Mutating a nanobody against a Cerasicoccus STAS domain protein

Target, a STAS domain-containing protein from Cerasicoccus (possibly one domain of it): MSTEHFTVQDLENGRLILLQGQLHAAACGSMNDDLLAVCEETDGPVTFDLGGVSFVASSFLRTVLTVNRAKARDAGFAIINVQPEVKKVFKMAGLWDALGMSKTN

Starting binder, a 118-residue nanobody: QVQLQESGGGLVQPGGSLRLSCIASGRTLSNYSVGWFRQVPGKERTFVSGIFFSDGLTYYVNSVKGRFTISRDRAKNTVYLQMNSLKPEDTAVYYCAAVDDETYHEYWGQGTQVTVSS

This is the structural model for those sequences.
């Protein structure tokens, strides 16, 4: 699946989701539902690559929490390449620590 | 503008319980995420637990999962942290913070001391 804001890449085990752009509240409406659907149909781990993302609305943060609850215990969920301004948002909301991102390698 | 006031801190034995409150004034918290942070002297504030006030979605650091419960009361514009099975390492000043869901402006309370000691 490929949309204006993300592309799905199939891996040998799981999927890499490449997100891009400014994920304002308006962009997140249908995008968040599409992300949840992709994560639900994926049997293996899911990774969000935020290298192309310069802004996130709070609804995206809630979607990240929902995916993490669904995937982290069994198949796995990770977020990589977070830009500095988006990292500040994750830290201000407490998600950086709650998702275990302070322990990255 | 939002002003936050924490309360409910105190001295408690290991294994005991406390309930912290964070009362907001100035604006409703309906479009805010609210979190509890804690700070030990000489160290930086660390995240404890958060709640998105709009839908009640909660999240925790692993060290407090199963012991602490964050909740909200929309009518009182208040967020609570129920702390059970307290340990000496939970001793800290606890701060609540509110972050605007649209602008990400952050507001902080003045803190309440929690001391867990026998």
């Amino acid at each position: 699946m490929s949309t204006e804001h993300f592309t799905v890449q199939d891996l040998e085990n799981g999927r890499l989701i490449l997100l891009q752009g400014q994920l304002h509240a308006a962009a997140c409406g249908s995008m968040n539902d599409d992300l949840l659907a992709v994560c639900e149909e994926t049997d293996g781990p899911v990774t969000f690559d935020l290298g192309g993302v310069s802004f996130v609305a709070s609804s995206f943060l809630r979607t990240v929490l929902t995916v993490n609850r669904a995937k982290a215990r069994d198949a796995g969920f990770a977020i990589i390449n977070v830009q500095p301004e988006v990292k500040k948002v994750f830290k201000m909301a407490g998600l950086w620590d709650a998702l275990g991102m302070s322990k990255t390698n | 503008q939002v002003q936050l006031q924490e309360s409910g801190g105190g001295l408690v034995q290991p294994g005991g319980s406390l309930r912290l409150s964070c009362i907001a004034s100035g604006r409703t918290l309906s479009n805010y995420s609210v979190g509890w942070f804690r700070q030990v002297p000489g160290k930086e504030r660390t995240f404890v637990s958060g709640i998105f006030f709009s839908d009640g979605l909660t999240y925790y650091v692993n060290s407090v999962k199963g012991r602490f419960t964050i909740s909200r009361d929309r009518a009182k514009n208040t967020v609570y942290l129920q702390m059970n099975s307290l340990k000496p390492e939970d001793t800290a000043v606890y701060y609540c913070a509110a972050v605007d869901d649209e602008t990400y402006h952050e507001y902080w309370g003045q803190g309440t001391q929690v001391t867990v000691s026998s």

The site was mostly helical, spanning target Ser58 to Arg69 and Val89 to Ala98, with loop residues Phe55 to Ala57 alongside. The binder's CDR2 lay against target Leu61, Arg62, Leu65, Arg69 and Ala93, its CDR3 reached target Phe55, Ser58, Val89 and Met92, and framework Phe47 rested on target Gly94, Asp97 and Ala98. Numbering runs sequentially along each chain rather than following an antibody scheme. All structures and binding outcomes here were computed, not measured.

1. Introducing N31S and F53W into the starting binder gave looser predicted binding. Neither position, in CDR1 and CDR2 respectively, held a stable target contact before or after. Binder Tyr59 lost touch with target Ala98, but the contacts offered no clear explanation.

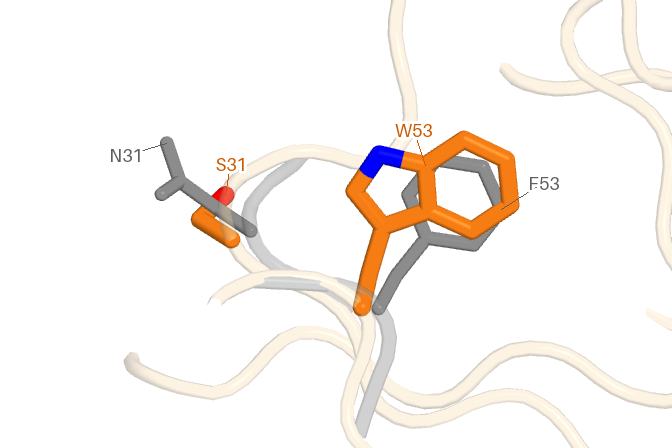
N31S and F53W, with no target residue near enough to draw; close-ups show old side chains in gray, new ones in orange and target residues in blue. Here and below, any dashes link polar atoms that lie close in one sampled model; a bond that most other predictions lack is treated as absent in the text.

2. I called V99L a winner for predicted binding. In CDR3, valine had touched only target Met92, whereas the longer leucine also reached Ala93, probably covering this nonpolar patch more fully. Binder Tyr59 again left target Ala98, so that contact seemed dispensable. This mutant became the current lead.

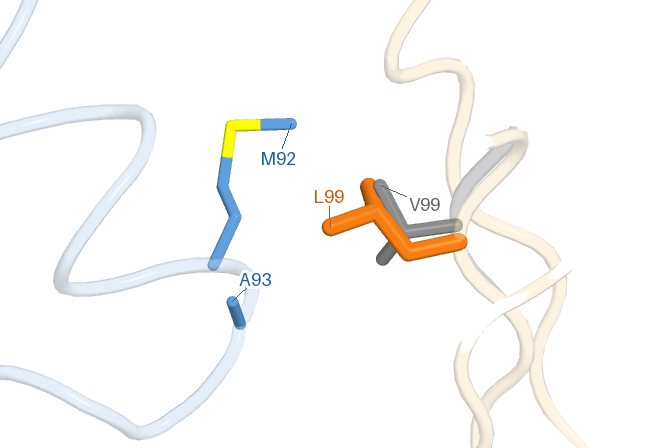
V99L beside target Met92 and Ala93.

3. The call for L57F with Y104H was that predicted binding fell sharply. In CDR2, Phe57 kept leucine's contacts with target Arg62 and Leu65 and added Arg69. In CDR3, His104 still lay against target Phe55 and Val89 but lacked tyrosine's hydrogen bonds to the backbone of Val56 and Ser58. The shorter side chain's failure to reach them was a plausible cause, though the pairing left that open.

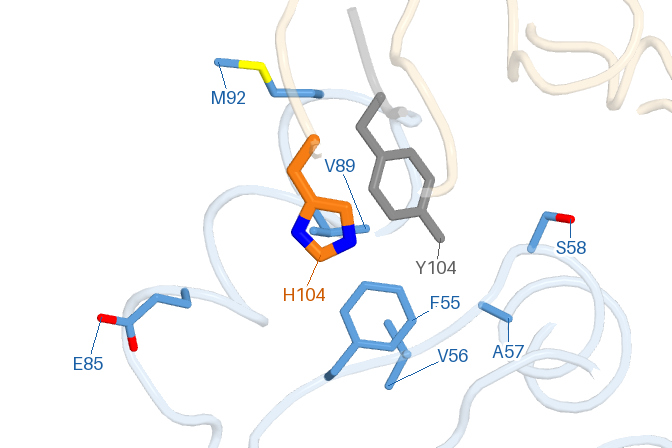
Y104H with target Phe55, Val56, Ser58 and Val89.

4. Binding was modelled for F52Y with L99N, which hurt it. In CDR2, Tyr52 kept target Arg62 and Leu65 but lost Leu61. Binder Asn99 only grazed target Met92 and no longer reached Ala93. Both mutations put polar groups against nonpolar surface, so either could have been responsible.

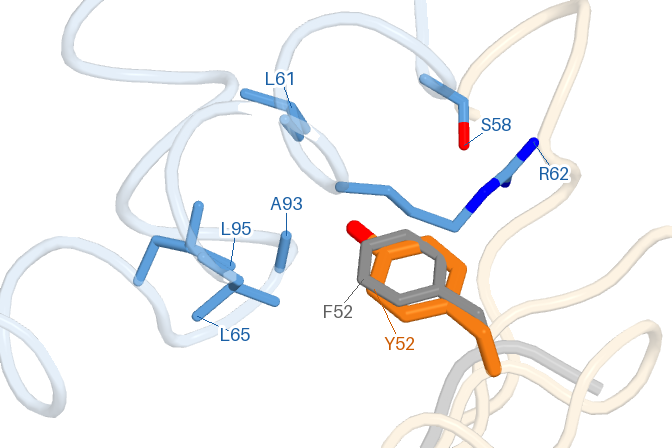
F52Y with target Leu61, Arg62 and Leu65.

5. S33I with S54D likely made a tighter binder than the current lead. In CDR1, serine had made no lasting contact, while Ile33 brushed target Ser58, Leu61 and Ala93, perhaps filling space at the edge of the nonpolar patch. In CDR2, Asp54 gave up serine's faint contact with target Arg62, although its charge may have suited that basic neighborhood. Neither was tested alone, and both were carried forward.

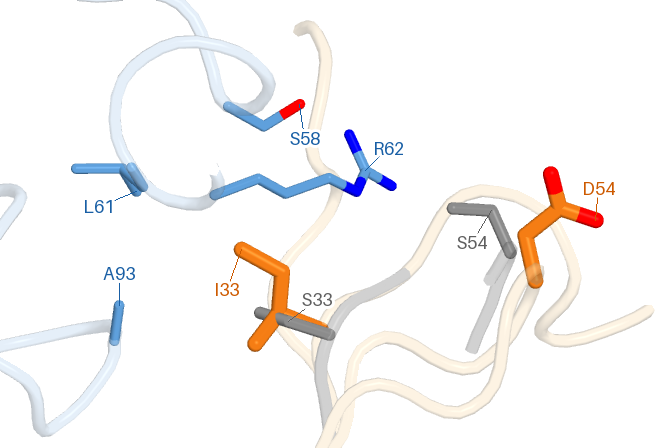
S33I and S54D with target Ser58, Leu61, Arg62 and Ala93.

6. Introducing F52H and L99I gave far looser predicted binding. Binder His52 retained only target Arg62, losing Leu61 and Leu65, and Ile99 kept Met92 without Ala93. Binder Tyr104 also lost its hydrogen bond to target Ser58. A smaller, polar ring and a side chain branched nearer the backbone apparently left nonpolar surface uncovered.

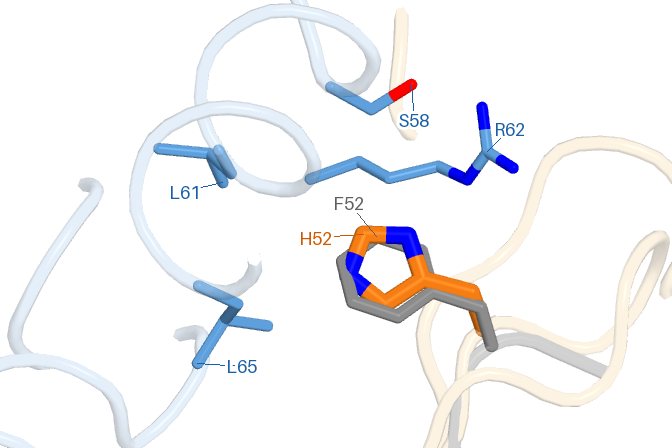
F52H with target Leu61, Arg62 and Leu65.

7. I called I33A with D101A a heavy loser for predicted binding. Binder Ala33 lost isoleucine's light touches on target Ser58, Leu61 and Ala93. In CDR3, Asp101 had sat against target Ser58, which alanine scarcely reached. Trimming both side chains probably loosened the fit around that serine.

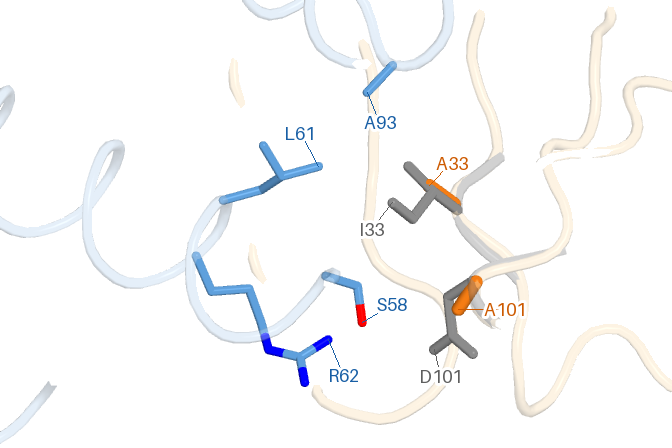
I33A and D101A with target Ser58, Leu61 and Ala93.

8. The call for Y59W with L99W was that predicted binding dropped steeply. In CDR2, Trp59 preserved tyrosine's contacts with target Leu65, Ala93 and Leu95, including the hydrogen bond to the Ala93 backbone. Binder Trp99 added target Leu61 and Val89 to Met92 and Ala93. The richer contacts did not explain the result, though two bulky rings may have crowded the interface.

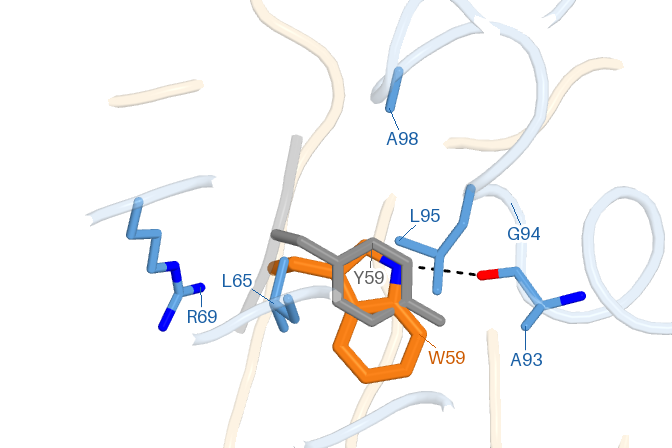
Y59W with target Leu65, Ala93 and Leu95.

9. Binding was modelled for F52I with L57F, which hurt it badly. Binder Ile52 held target Arg62 but neither Leu61 nor Leu65, while Phe57 added Arg69. Binder Asp101 gained a hydrogen bond to target Ser58 as Tyr104 lost its own. Isoleucine is nonpolar, so position 52 seemed to need phenylalanine's reach and shape as well.

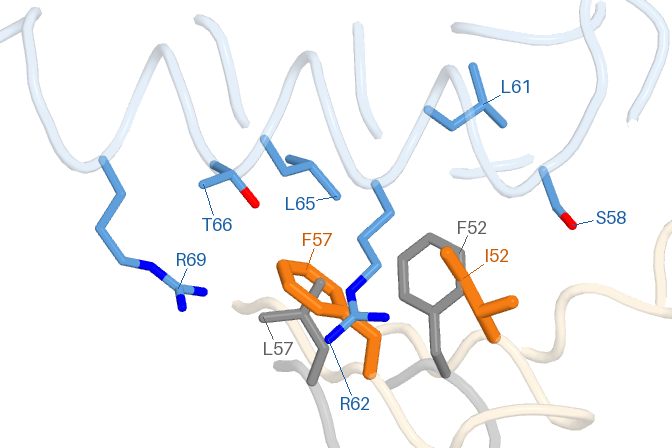
F52I and L57F with target Leu61, Arg62, Leu65 and Arg69.

10. T58V likely made the binder neither tighter nor looser than the current lead. Swapping this CDR2 threonine's hydroxyl for a methyl was accompanied by loss of its backbone hydrogen bond to target Arg69, suggesting that the bond contributed little. Threonine was kept.

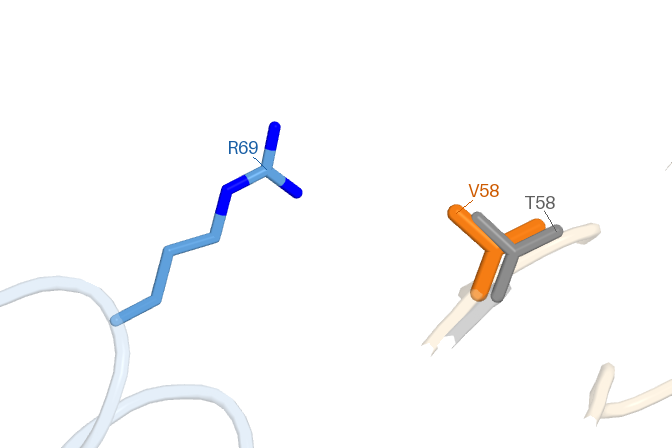
T58V near target Arg69.

11. Introducing F52P and L57F gave looser predicted binding. Binder Pro52 touched only target Ser58, while Phe57 matched leucine's contacts with Arg62 and Leu65. The pose shifted, bringing binder Ile33, Phe37 and Phe47 onto target Met92 and breaking the hydrogen bonds from binder Thr58 and Tyr59. Without the ring at 52, CDR2 may have lost its anchor.

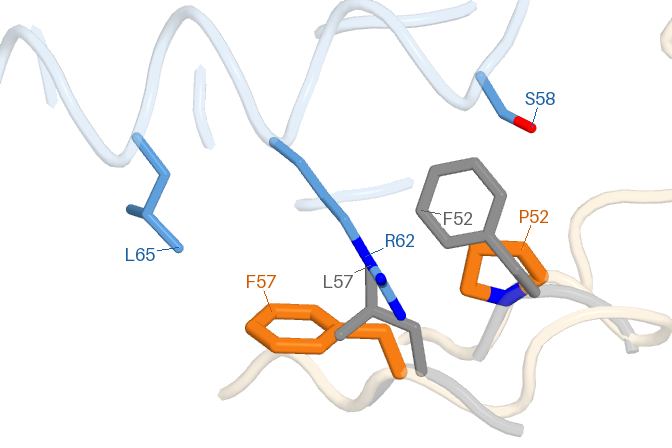
F52P and L57F with target Ser58, Arg62 and Leu65, the old binder laid onto the new pose.

12. I called F52N with L99F a severe loser for predicted binding. The mutant could not be placed reliably on the target, so its contacts could not be read. It had replaced both the ring covering target Leu61 and Leu65 and the leucine covering Met92 and Ala93.

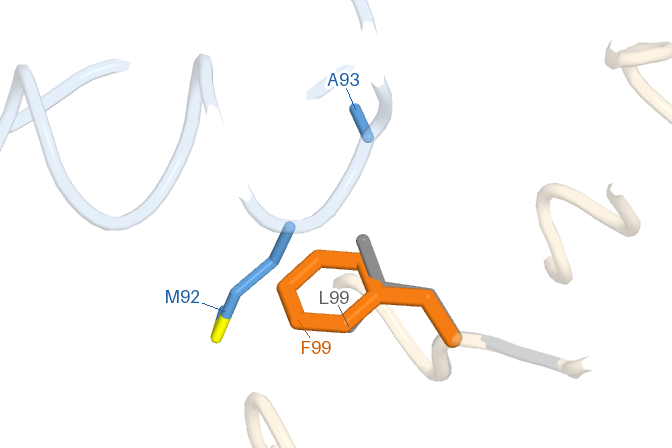
L99F near target Met92 and Ala93, the mutant laid onto the earlier design's pose.

13. The call for L99M with E106P was that predicted binding stayed about flat. Binder Met99 touched target Met92 but not Ala93, and Pro106 in CDR3 met Met92 as glutamate had. Binder Asp101 gained a hydrogen bond to target Ser58, and Tyr104 reached Leu61. Small gains and losses may have cancelled, and neither mutation was kept.

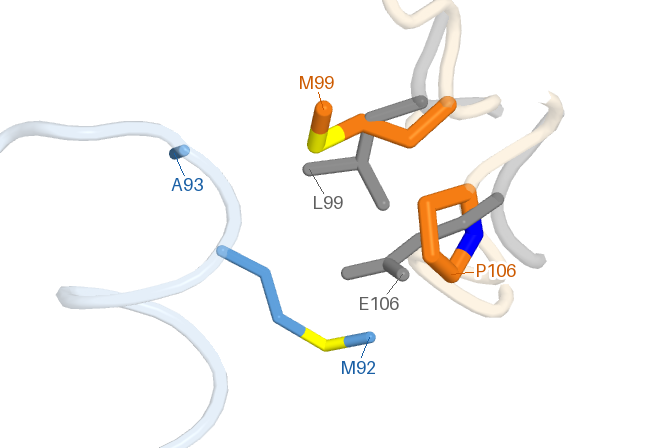
L99M and E106P with target Met92 and Ala93.

14. Binding was modelled for D55E with E106L, which helped it. In CDR2, the longer Glu55 kept aspartate's salt bridge to target Arg62 and also lay against that residue. Binder Leu106 replaced a charge beside target Met92 with a nonpolar side chain, plausibly a better match. Binder Asp101 also hydrogen-bonded to target Ser58. The credit could not be divided, and both mutations entered the current lead.

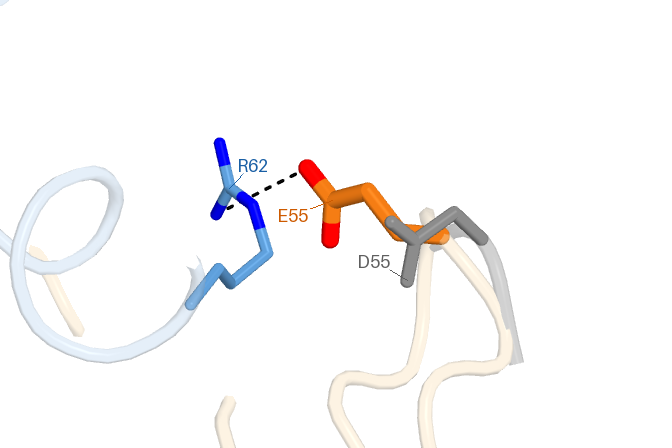
D55E with target Arg62.

15. F52Y with T58L likely made a much looser binder than the current lead. Binder Tyr52 formed hydrogen bonds to the backbone of target Ser58 and Arg62 but left Leu61 and Leu65. Binder Leu58 lost the bond to target Arg69, a loss tolerated in mutant 10. Suspicion therefore fell on tyrosine trading nonpolar contact for polar bonds.

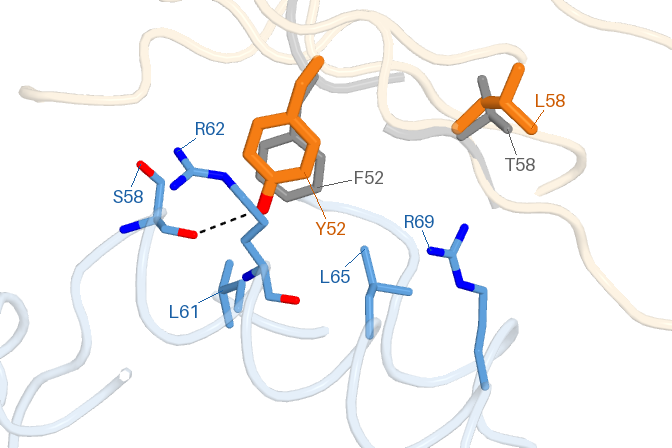
F52Y and T58L with target Ser58, Leu61, Arg62, Leu65 and Arg69.

16. Introducing Y104N and L106V gave looser predicted binding. Binder Asn104 kept target Phe55, Val89 and the hydrogen bond to Val56, but lost the bond to Ser58. Binder Val106 still touched target Met92. Farther off, binder Phe47 left target Asp97 and Ala98, so the smaller side chains may have changed how the binder sat.

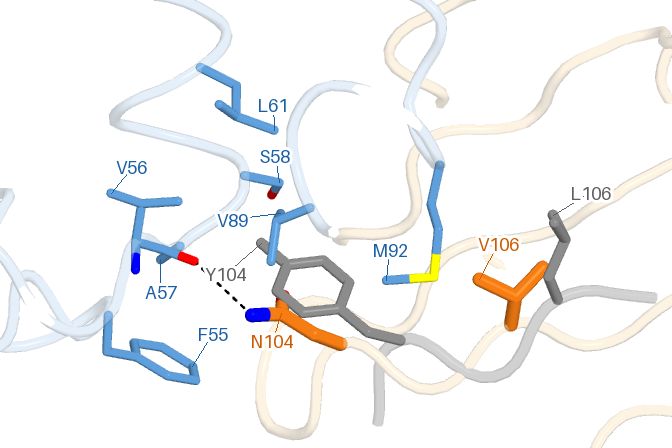
Y104N and L106V with target Phe55, Val56, Ser58, Val89 and Met92.

17. I called L57F with L99V roughly neutral for predicted binding. Binder Phe57 matched leucine on target Arg62 and Leu65, while Val99 gave up Ala93. A new backbone hydrogen bond between binder Phe47 and target Asp97 may have offset that loss. The result hinted that L57F's partners had caused the declines in mutants 3, 9 and 11. The current lead stood.

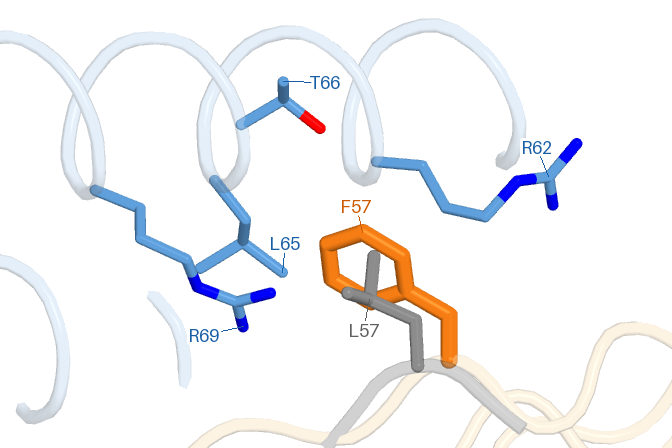
L57F with target Arg62, Leu65 and Arg69.

18. The call for T58E with Y104D was that predicted binding went down. Binder Glu58 retained the backbone hydrogen bond to target Arg69. Binder Asp104 still touched target Phe55 and Val89 but lost both bonds to the Val56 and Ser58 backbone. A short, charged side chain probably suited this partly nonpolar spot poorly.

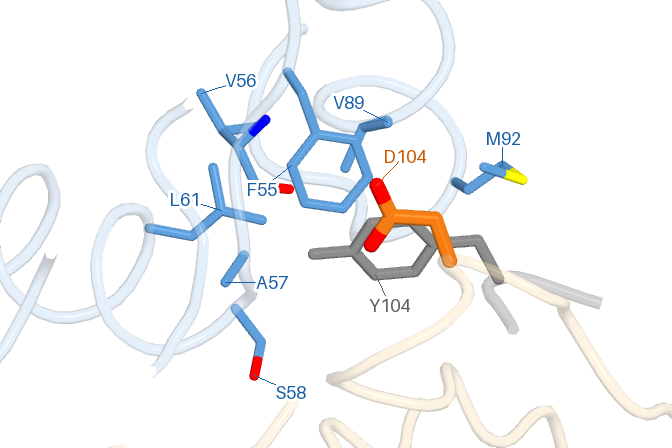
Y104D with target Phe55, Val56, Ser58 and Val89.

The best design was mutant 14, carrying S33I, S54D, D55E, V99L and E106L. It was predicted to bind far better than the starting binder, with a confidently modelled interface.

Final sequence: QVQLQESGGGLVQPGGSLRLSCIASGRTLSNYIVGWFRQVPGKERTFVSGIFFDEGLTYYVNSVKGRFTISRDRAKNTVYLQMNSLKPEDTAVYYCAALDDETYHLYWGQGTQVTVSS

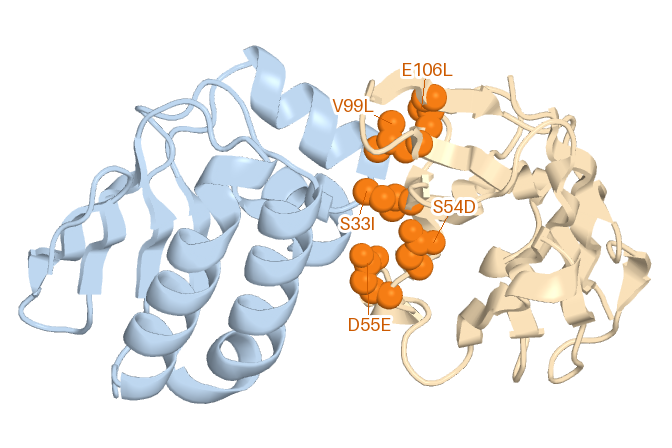
The final complex, with the target pale blue, the binder pale orange and side chains that differ from the start as orange spheres.

The predictions favored a nonpolar core of binder Phe52 over target Leu61 and Leu65, Leu99 over Met92 and Ala93, and Tyr59 against Leu65, Ala93 and Leu95, with Phe47 alongside. They also favored Tyr104, long enough to hydrogen-bond to the target backbone at Val56 and Ser58. Around this core, they favored an acidic residue at binder 55 for target Arg62, Asp101 beside target Ser58, and aliphatic side chains at binder 33 and 106. Binder positions 57 and 58 appeared more forgiving. On evidence mostly from paired mutations, the changes to avoid were replacing Phe52, shortening Tyr104, trimming Ile33 and Asp101 together, and placing a polar or bulky aromatic side chain at 99.